The target is a cupin type-2 domain-containing protein from Streptomyces, possibly just one domain of it. The site considered here spans several strands and their neighbouring loops, and the binder is a nanobody.

Target sequence: MYSDDVDSTLLANGTVDAGLSVRTRGRTRVALHRIDVPAGADSGWHYHPGPVIAVVASGTVTRTLADGTVQTTGAGGVIVELEGPDRVHHFHNYGPRPLTIYALYLPPADAPLFCPAPAPDQTPGPDRPDSEPGSR

Starting nanobody: QVQLVESGGALVQPGGSLRLSCAASGFTGSPFVMRWYRQAPGKEREWVAGMYRLLNEISYEDSVKGRFTISRDDARNTVYLQMNSLKPEDTAVYYCNVDSGREYWGQGTQVTVSS

The two are predicted to dock like this:
């Protein structure tokens, strides 16, 4: 019944055919999140202060980038998001079931994991300050 | 057609409480990112509180922490702002904001805190 051996569970698995190179500068916070995204949910527009590597465990994520490019990634897919306020994006679960992603965040040690941002090329509305704090 | 309708603004005395509501309609599900902003007369609009689907984050502007609480009712597509210990400097028009890939704004509700 009980095992005396190491207990290990694979959470997600994926492949990057073109190779993977990710660099950080200085003290780096390393945070691993399981993100469960209900059907129809959207992250809202944001960027990351450091790179993010994510693996889709189940379901399909649709990401929209700052230039309007749309990318769809299914289970076993790997997403690499580079840092910077000019790399705003959002994601959406258009599927009928929950989407599960394992995301590794690599921000500067004192920076948040993500920073909310205005949508790019939005029709002008009421003034909106950009002073929102990021997520810790 | 997407609509955001704020309600609950009123005149209250300092130290009082109010609960603001923002009812969202026309979305294909629960609102994903919902925020409150406020604008006092003669001042720029400022962010007050936000509720973000990414990492289930809730955050507040420093001057309202501990006094204001954002919450939601997914069944009604409604977000709330519970405002306690109100001060004259909280007097403003409060606006609801939603980001579901595009930003939407309500028309605002007036909160006045005066003795």
């Amino acid at each position: 019944m009980y095992s005396d051996d190491v207990d290990s569970t694979l959470l997600a698995n994926g492949t990057v055919d073109a190779g993977l190179s990710v660099r950080t500068r200085g003290r780096t916070r390393v945070a691993l999140h399981r993100i469960d995204v209900p059907a129809g949910a959207d992250s809202g527009w944001h960027y990351h202060p450091g790179p993010v590597i994510a693996v889709v465990a189940s379901g399909t994520v649709t990401r929209t980038l700052a230039d309007g490019t749309v990318q769809t990634t299914g289970a076993g897919g790997v997403i690499v998001e580079l840092e910077g306020p000019d790399r705003v994006h959002h994601f959406h679960n258009y599927g009928p079931r929950p989407l599960t992603i394992y995301a590794l965040y690599l921000p500067p040690a004192d920076a948040p994991l993500f920073c909310p941002a205005p949508a790019p090329d939005q029709t002008p509305g009421p003034d909106r300050p950009d002073s929102e704090p990021g997520s810790r | 057609q997407v609509q955001l309708v704020e309600s609950g603004g009123a005149l209250v005395q300092p130290g009082g409480s109010l609960r603001l509501s923002c009812a969202a309609s026309g979305f294909t599900g629960s609102p994903f990112v919902m925020r409150w902003y406020r604008q006092a007369p003669g001042k720029e609009r400022e962010w007050v509180a936000g509720m973000y689907r990414l990492l289930n984050e809730i955050s507040y502007e420093d001057s309202v922490k501990g006094r204001f609480t954002i919450s939601r009712d997914d069944a009604r597509n409604t977000v709330y702002l519970q405002m306690n210990s109100l001060k004259p400097e909280d007097t403003a028009v409060y606006y609801c904001n939603v980001d579901s890939g595009r930003e939407y704004w309500g028309q605002g509700t007036q909160v006045t805190v005066s003795s």

Every structure and outcome here is a computed prediction, and none comes from an assay. Numbering runs sequentially along each chain, without an antibody scheme. All swaps are in the nanobody, and each variant is compared with the parent, the best design so far.

## Positions 35 and 57

Would tyrosine in place of Arg35 and glutamine in place of Glu57 make a better binder? Arg35, in CDR1, forms a salt bridge with target Glu132 but lies near the like-charged target Arg128. Glu57, in CDR2, touches target Phe114 and hydrogen-bonds to target Ser135.

No, the prediction is far worse, with no reliable pose. Losing the salt bridge may matter, although both charges disappear together.

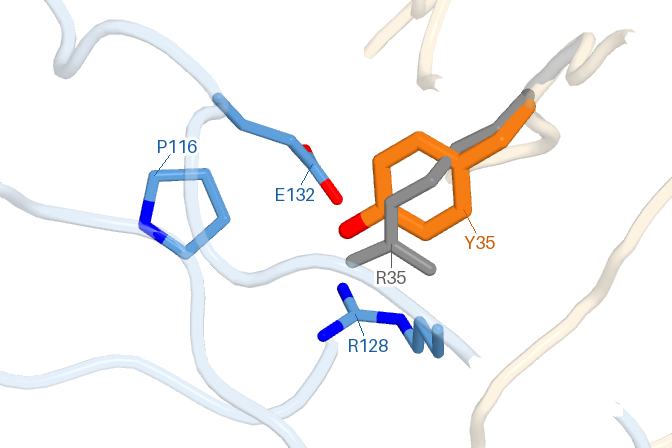
Tyrosine in place of Arg35, overlaid on the parent's pose near Pro116, Arg128 and Glu132, with the old side chain gray, the new one orange and target residues blue. Only one of the repeated predictions is pictured each time, with dashes for its possible hydrogen bonds; only those that persist from model to model count as bonds in the text.

## Positions 52, 57 and 102

Is it beneficial, detrimental or neutral to put phenylalanine in place of Tyr52, serine in place of Glu57 and histidine in place of Arg102? Tyr52, in CDR2, rests on target Pro116 and hydrogen-bonds to target Glu132. Glu57 meets target Phe114 and Ser135, while Arg102, in CDR3, grazes target Gln122.

It is predicted to be strongly detrimental, and the placement becomes uncertain. Phenylalanine lacks tyrosine's hydroxyl and serine has less reach than glutamate, so two hydrogen bonds may be lost.

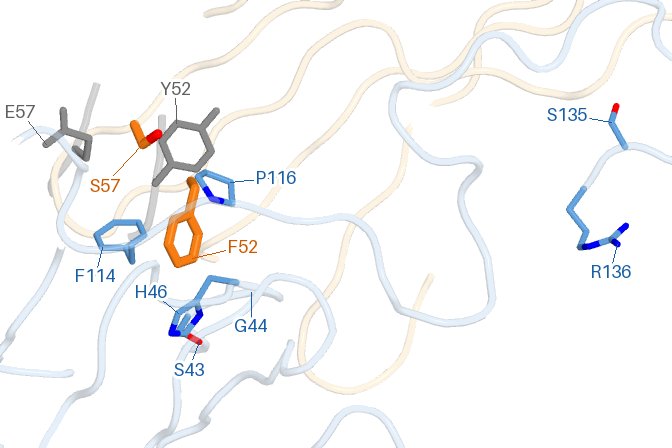
Phenylalanine in place of Tyr52 and serine in place of Glu57, with target Phe114, Pro116 and Ser135.

## Positions 54 and 103

Are phenylalanine in place of Leu54 and tyrosine in place of Glu103 favourable for binding? Leu54, in CDR2, sits against target His46, Phe91 and Phe114. Glu103, in CDR3, forms a salt bridge with target Arg128.

No, they are predicted to be unfavourable. Phe54 keeps those neighbours and adds target Ser43, while Tyr103 and the binder's Trp105 meet target Asp127. But the salt bridge goes, as does a hydrogen bond from the binder's Tyr37 to target Arg128. The extra packing probably cannot repay these losses.

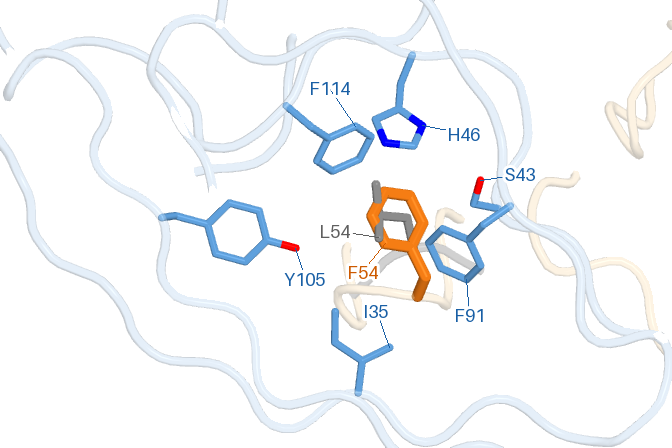
Phenylalanine in place of Leu54, with target Ser43, His46, Phe91 and Phe114.

## Positions 52, 99 and 100

Would histidine in place of Tyr52, valine in place of Asp99 and tyrosine in place of Ser100 improve the binder? Tyr52 contacts target Pro116 and Glu132. In CDR3, Asp99 lies against target Gly44 and hydrogen-bonds to the backbone of target Trp45, and Ser100 brushes target Asp42.

No, predicted binding is much poorer, without a dependable pose. Valine's side chain cannot hydrogen-bond, which is one plausible cause.

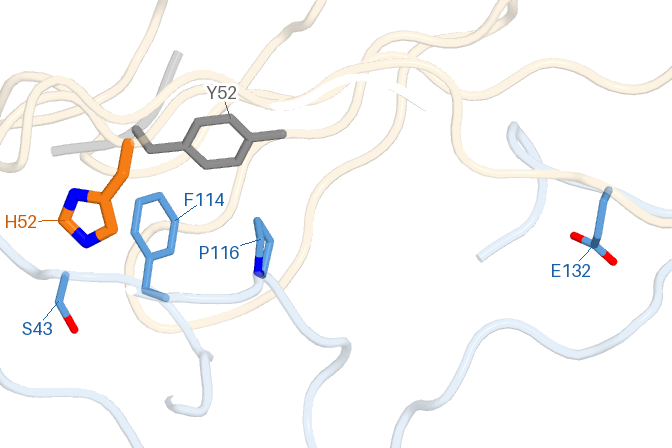
Histidine in place of Tyr52, with target Phe114, Pro116 and Glu132.

## Positions 32, 35 and 55

How should we class tyrosine in place of Phe32, histidine in place of Arg35 and tyrosine in place of Leu55? Phe32, in CDR1, touches target Ala41 and Asp42, and Arg35 pairs with target Glu132. Leu55, in CDR2, nestles among target His33, Ile35, Tyr105, Leu113 and Phe114.

The set is predicted to be beneficial, and this variant becomes the parent. The pose shifts: Tyr32 meets target Pro38 and Ala41, Tyr55 meets target Ile35 and Phe114, and His35 only skims target Pro116. The binder's Trp47 moves from target Glu132 to Pro116, its Leu54 gains target Val37 and Ala41, and its Tyr37 leaves target Arg128.

Nonpolar packing seems to replace charged contacts, so the salt bridge at 35 is dispensable here. No single swap can take the credit.

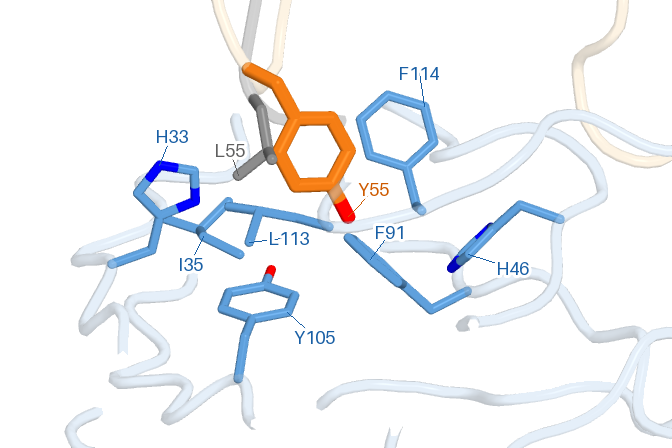
Tyrosine in place of Leu55, with target His33, Ile35, Tyr105 and Phe114.

## Positions 32, 55 and 57

Does binding benefit from glycine in place of Tyr32, phenylalanine in place of Tyr55 and valine in place of Glu57? Tyr32 covers target Pro38 and Ala41, Tyr55 covers target Ile35 and Phe114, and Glu57 also touches that phenylalanine.

No, the computed result is far worse, and no clear pose emerges. Glycine removes an entire ring, probably sacrificing packing.

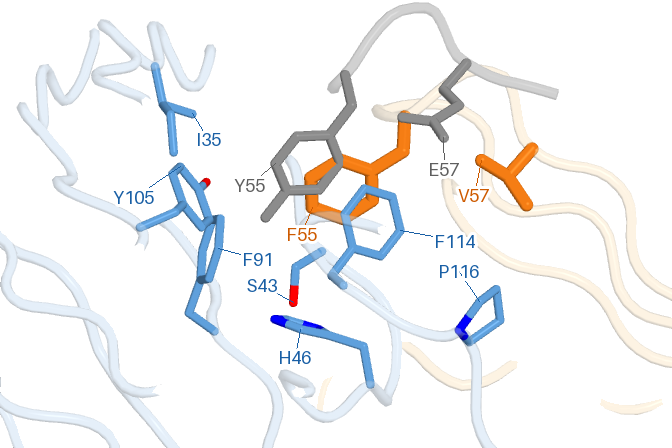
Phenylalanine in place of Tyr55 and valine in place of Glu57, with target Ile35, Phe114 and Pro116.

## Positions 101 and 104

Would we get a better binder with glutamate in place of Gly101 and lysine in place of Tyr104, both in CDR3? Gly101 hydrogen-bonds through its backbone to target Asp42 and Trp45. Tyr104 has no lasting target contact.

No, we get a far worse prediction and no trustworthy placement. Glutamate may crowd this close backbone approach and repel target Asp42.

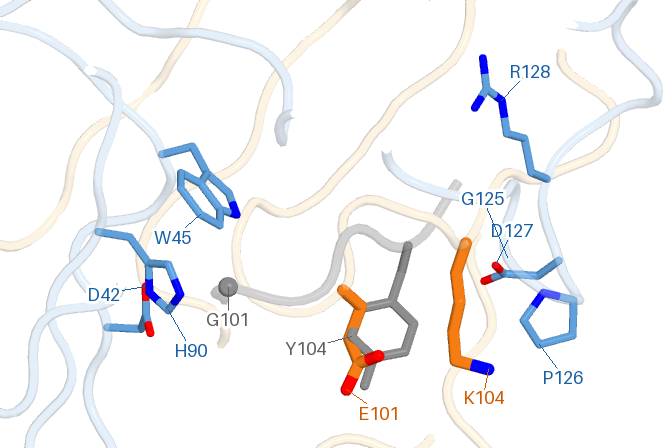
Glutamate in place of Gly101 and lysine in place of Tyr104, overlaid on the parent's pose with target Asp42, Trp45 and Asp127.

## Positions 33, 54 and 99

Do tyrosine in place of Val33, lysine in place of Leu54 and leucine in place of Asp99 help, harm or change nothing? Val33, in CDR1, touches target Ser43, and Leu54 touches target Val37, Ala41 and Phe91. Asp99 bonds to target Trp45's backbone, despite the nearby negative charge of target Asp42.

They are predicted to do great harm, leaving the pose unresolved. Lysine brings charge to a nonpolar patch and leucine forfeits a side-chain hydrogen bond, so either could be responsible.

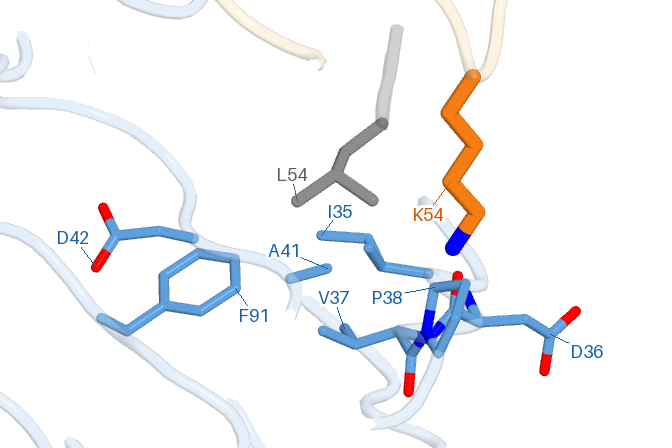
Lysine in place of Leu54, overlaid on the parent's pose with target Val37, Ala41 and Phe91.

## Positions 52 and 55

Is it favourable to have leucine in place of Tyr52 and alanine in place of Tyr55? The first tyrosine lies on target Phe114 and Pro116, the second on target Ile35 and Phe114.

No, it is modelled as highly unfavourable, with no settled pose. Two rings vanish from around target Phe114, and smaller side chains probably cover it poorly.

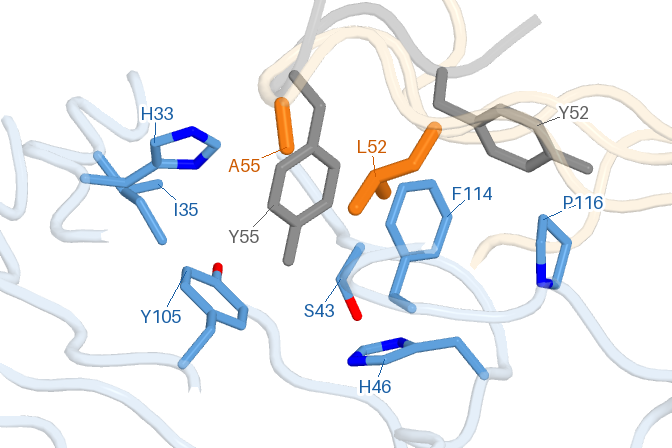
Alanine in place of Tyr55 and leucine in place of Tyr52, with target Ile35, Phe114 and Pro116.

## Positions 32, 54 and 100

Would valine in place of Tyr32, isoleucine in place of Leu54 and threonine in place of Ser100 be an improvement? Tyr32 meets target Pro38 and Ala41, Leu54 meets target Val37, Ala41 and Phe91, and Ser100 grazes target Asp42 and His92.

No, expected binding falls sharply, and the placement is doubtful. All three newcomers branch next to the backbone, which may distort the loops or spoil their fit.

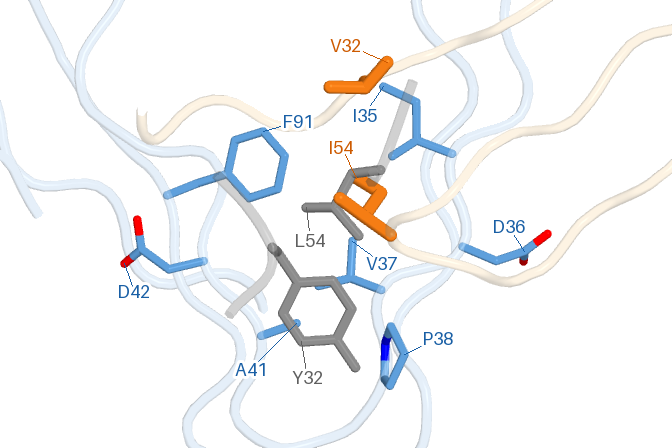
Isoleucine in place of Leu54 and valine in place of Tyr32, with target Val37, Pro38, Ala41 and Phe91.

## Positions 55 and 104

Which is it for isoleucine in place of Tyr55 and arginine in place of Tyr104: beneficial, detrimental or neutral? Tyr55 presses on target Ile35 and Phe114, while Tyr104 has no regular partner.

The pair is predicted to be very detrimental and yields no credible pose. Isoleucine may lack the reach needed here, though the added charge could also contribute.

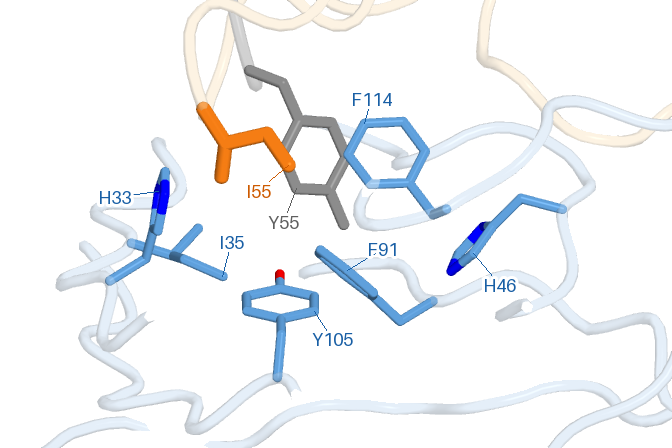
Isoleucine in place of Tyr55, with target His33, Ile35 and Phe114.

## Positions 35 and 104

Are glutamine in place of His35 and valine in place of Tyr104 favourable changes? His35 just reaches target Pro116, and Tyr104 makes no consistent contact.

Yes, they are predicted to be favourable, and both pass into the new parent. Gln35 still only skims target Pro116, and Val104 has no stable partner. The pose shifts, and the binder's Leu54 gains target Asp42. The swapped residues' own contacts do not explain the gain, which may be indirect.

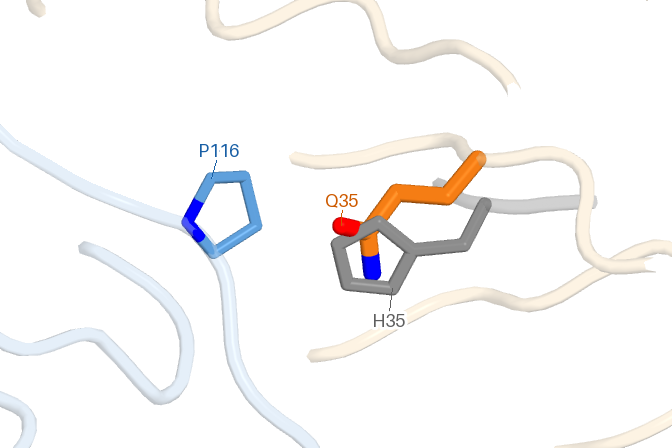
Glutamine in place of His35, beside target Pro116.

## Positions 32, 55 and 101

Would aspartate in place of Tyr32, phenylalanine in place of Tyr55 and asparagine in place of Gly101 give a better binder? Tyr32 rests on target Pro38 and Ala41, and Tyr55 on target His33, Ile35 and Phe114. Gly101's backbone bonds to target Asp42 and Trp45.

No, the prediction is much worse, with no convincing pose. Aspartate may suit the nonpolar surface badly, and asparagine may obstruct the backbone bonds.

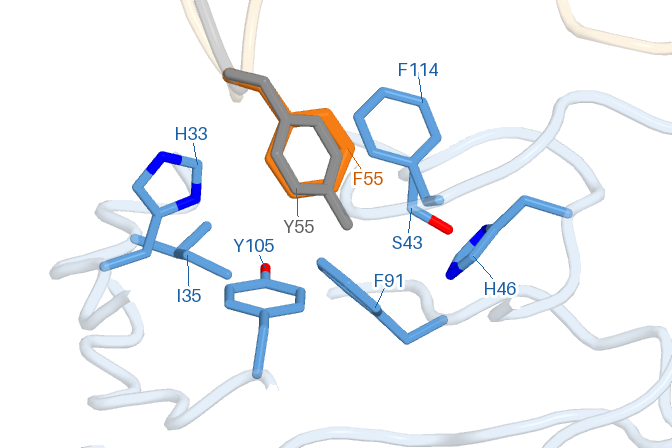
Phenylalanine in place of Tyr55, with target His33, Ile35 and Phe114.

## Positions 32, 33 and 55

What is the verdict on aspartate in place of Tyr32, isoleucine in place of Val33 and phenylalanine in place of Tyr55? The tyrosines start with those same partners, and Val33 touches target Ser43.

The predicted effect is strongly detrimental. In a shifted pose, Ile33 adds target Gly44, and Phe55 touches target Ile35, Ser43, His46, Phe91 and Phe114. Asp32, however, loses target Pro38 and scarcely reaches Ala41 and Asp42. Lost packing and charge repulsion there may outweigh the wider contacts elsewhere.

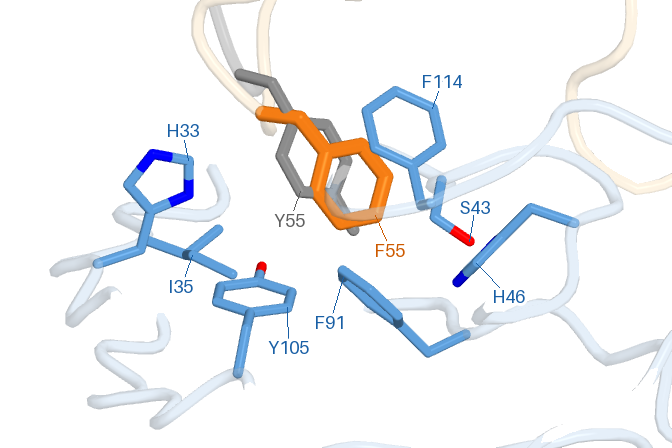
Phenylalanine in place of Tyr55, with target Ile35, Ser43, His46, Phe91 and Phe114.

## Positions 32, 52 and 99

Is binding favoured by leucine in place of Tyr32, phenylalanine in place of Tyr52 and serine in place of Asp99? Tyr32 contacts target Pro38 and Ala41, Tyr52 contacts target Phe114 and Pro116, and Asp99 contacts target Gly44 and Trp45.

No, the set is computed to be very unfavourable, and its pose is uncertain. Serine removes the like charge near target Asp42 but may be too short to keep the backbone bond.

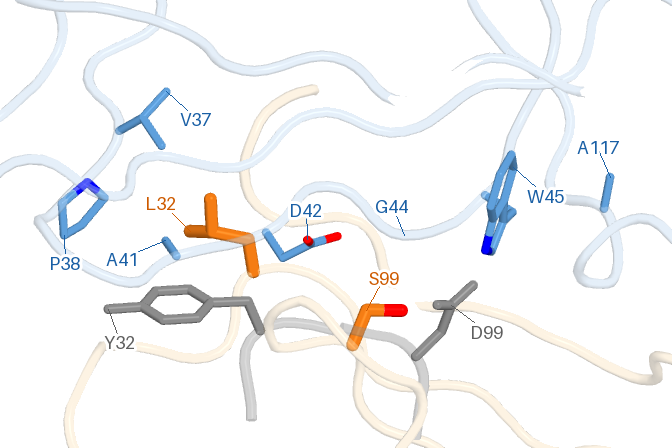
Leucine in place of Tyr32 and serine in place of Asp99, with target Pro38, Ala41, Gly44 and Trp45.

## Positions 52 and 102

Would phenylalanine in place of Tyr52 and tryptophan in place of Arg102 improve on the parent? Tyr52 lies against target Phe114 and Pro116, and Arg102 has no persistent contact.

No, predicted binding is far poorer, with no reliable placement. The parent's contacts do not explain this, and either the missing hydroxyl or the bulky tryptophan could matter.

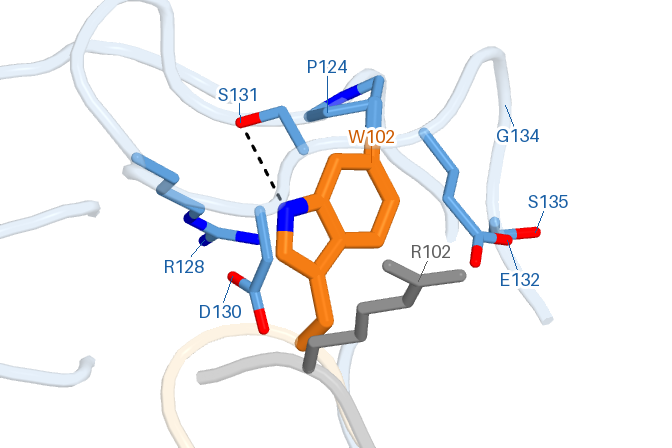
Tryptophan in place of Arg102, with target Pro124, Arg128 and Glu132.

## What the target asks for

The best design overall differs from the start by Tyr32, Gln35, Tyr55 and Val104. It is predicted to bind better than the start, with moderate confidence in its interface.

Final nanobody: QVQLVESGGALVQPGGSLRLSCAASGFTGSPYVMQWYRQAPGKEREWVAGMYRLYNEISYEDSVKGRFTISRDDARNTVYLQMNSLKPEDTAVYYCNVDSGREVWGQGTQVTVSS

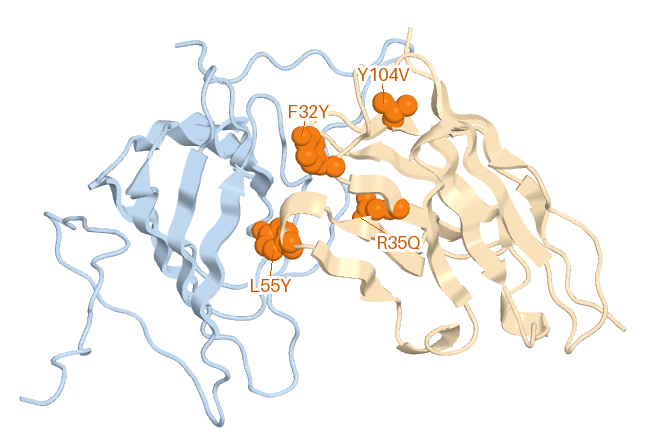
The whole final complex, with the target pale blue, the binder pale orange and the side chains that differ from the start as orange spheres.

The predictions favor aromatic and nonpolar packing. The binder's Tyr32 covers target Pro38 and Ala41, its Tyr52 and Tyr55 share target Phe114, and its framework Trp47 meets target Pro116. Leucine at 54 suits target Val37, Ala41 and Phe91, and a small valine at 33 fits against target Ser43.

In CDR3, they favor aspartate at 99 and glycine at 101, both hydrogen-bonded to target Trp45, with Ser100 against target Asp42 and Glu103 bonded to target Ala119's backbone. Positions 35 and 104 contribute little direct contact, and uncharged glutamine and valine do well there together.

The predictions argue against shrinking the three interface tyrosines or removing their hydroxyls, placing charge at 32 or 54, replacing Asp99, and adding a side chain at 101. Because every variant combines swaps, these preferences remain inferences rather than isolated effects.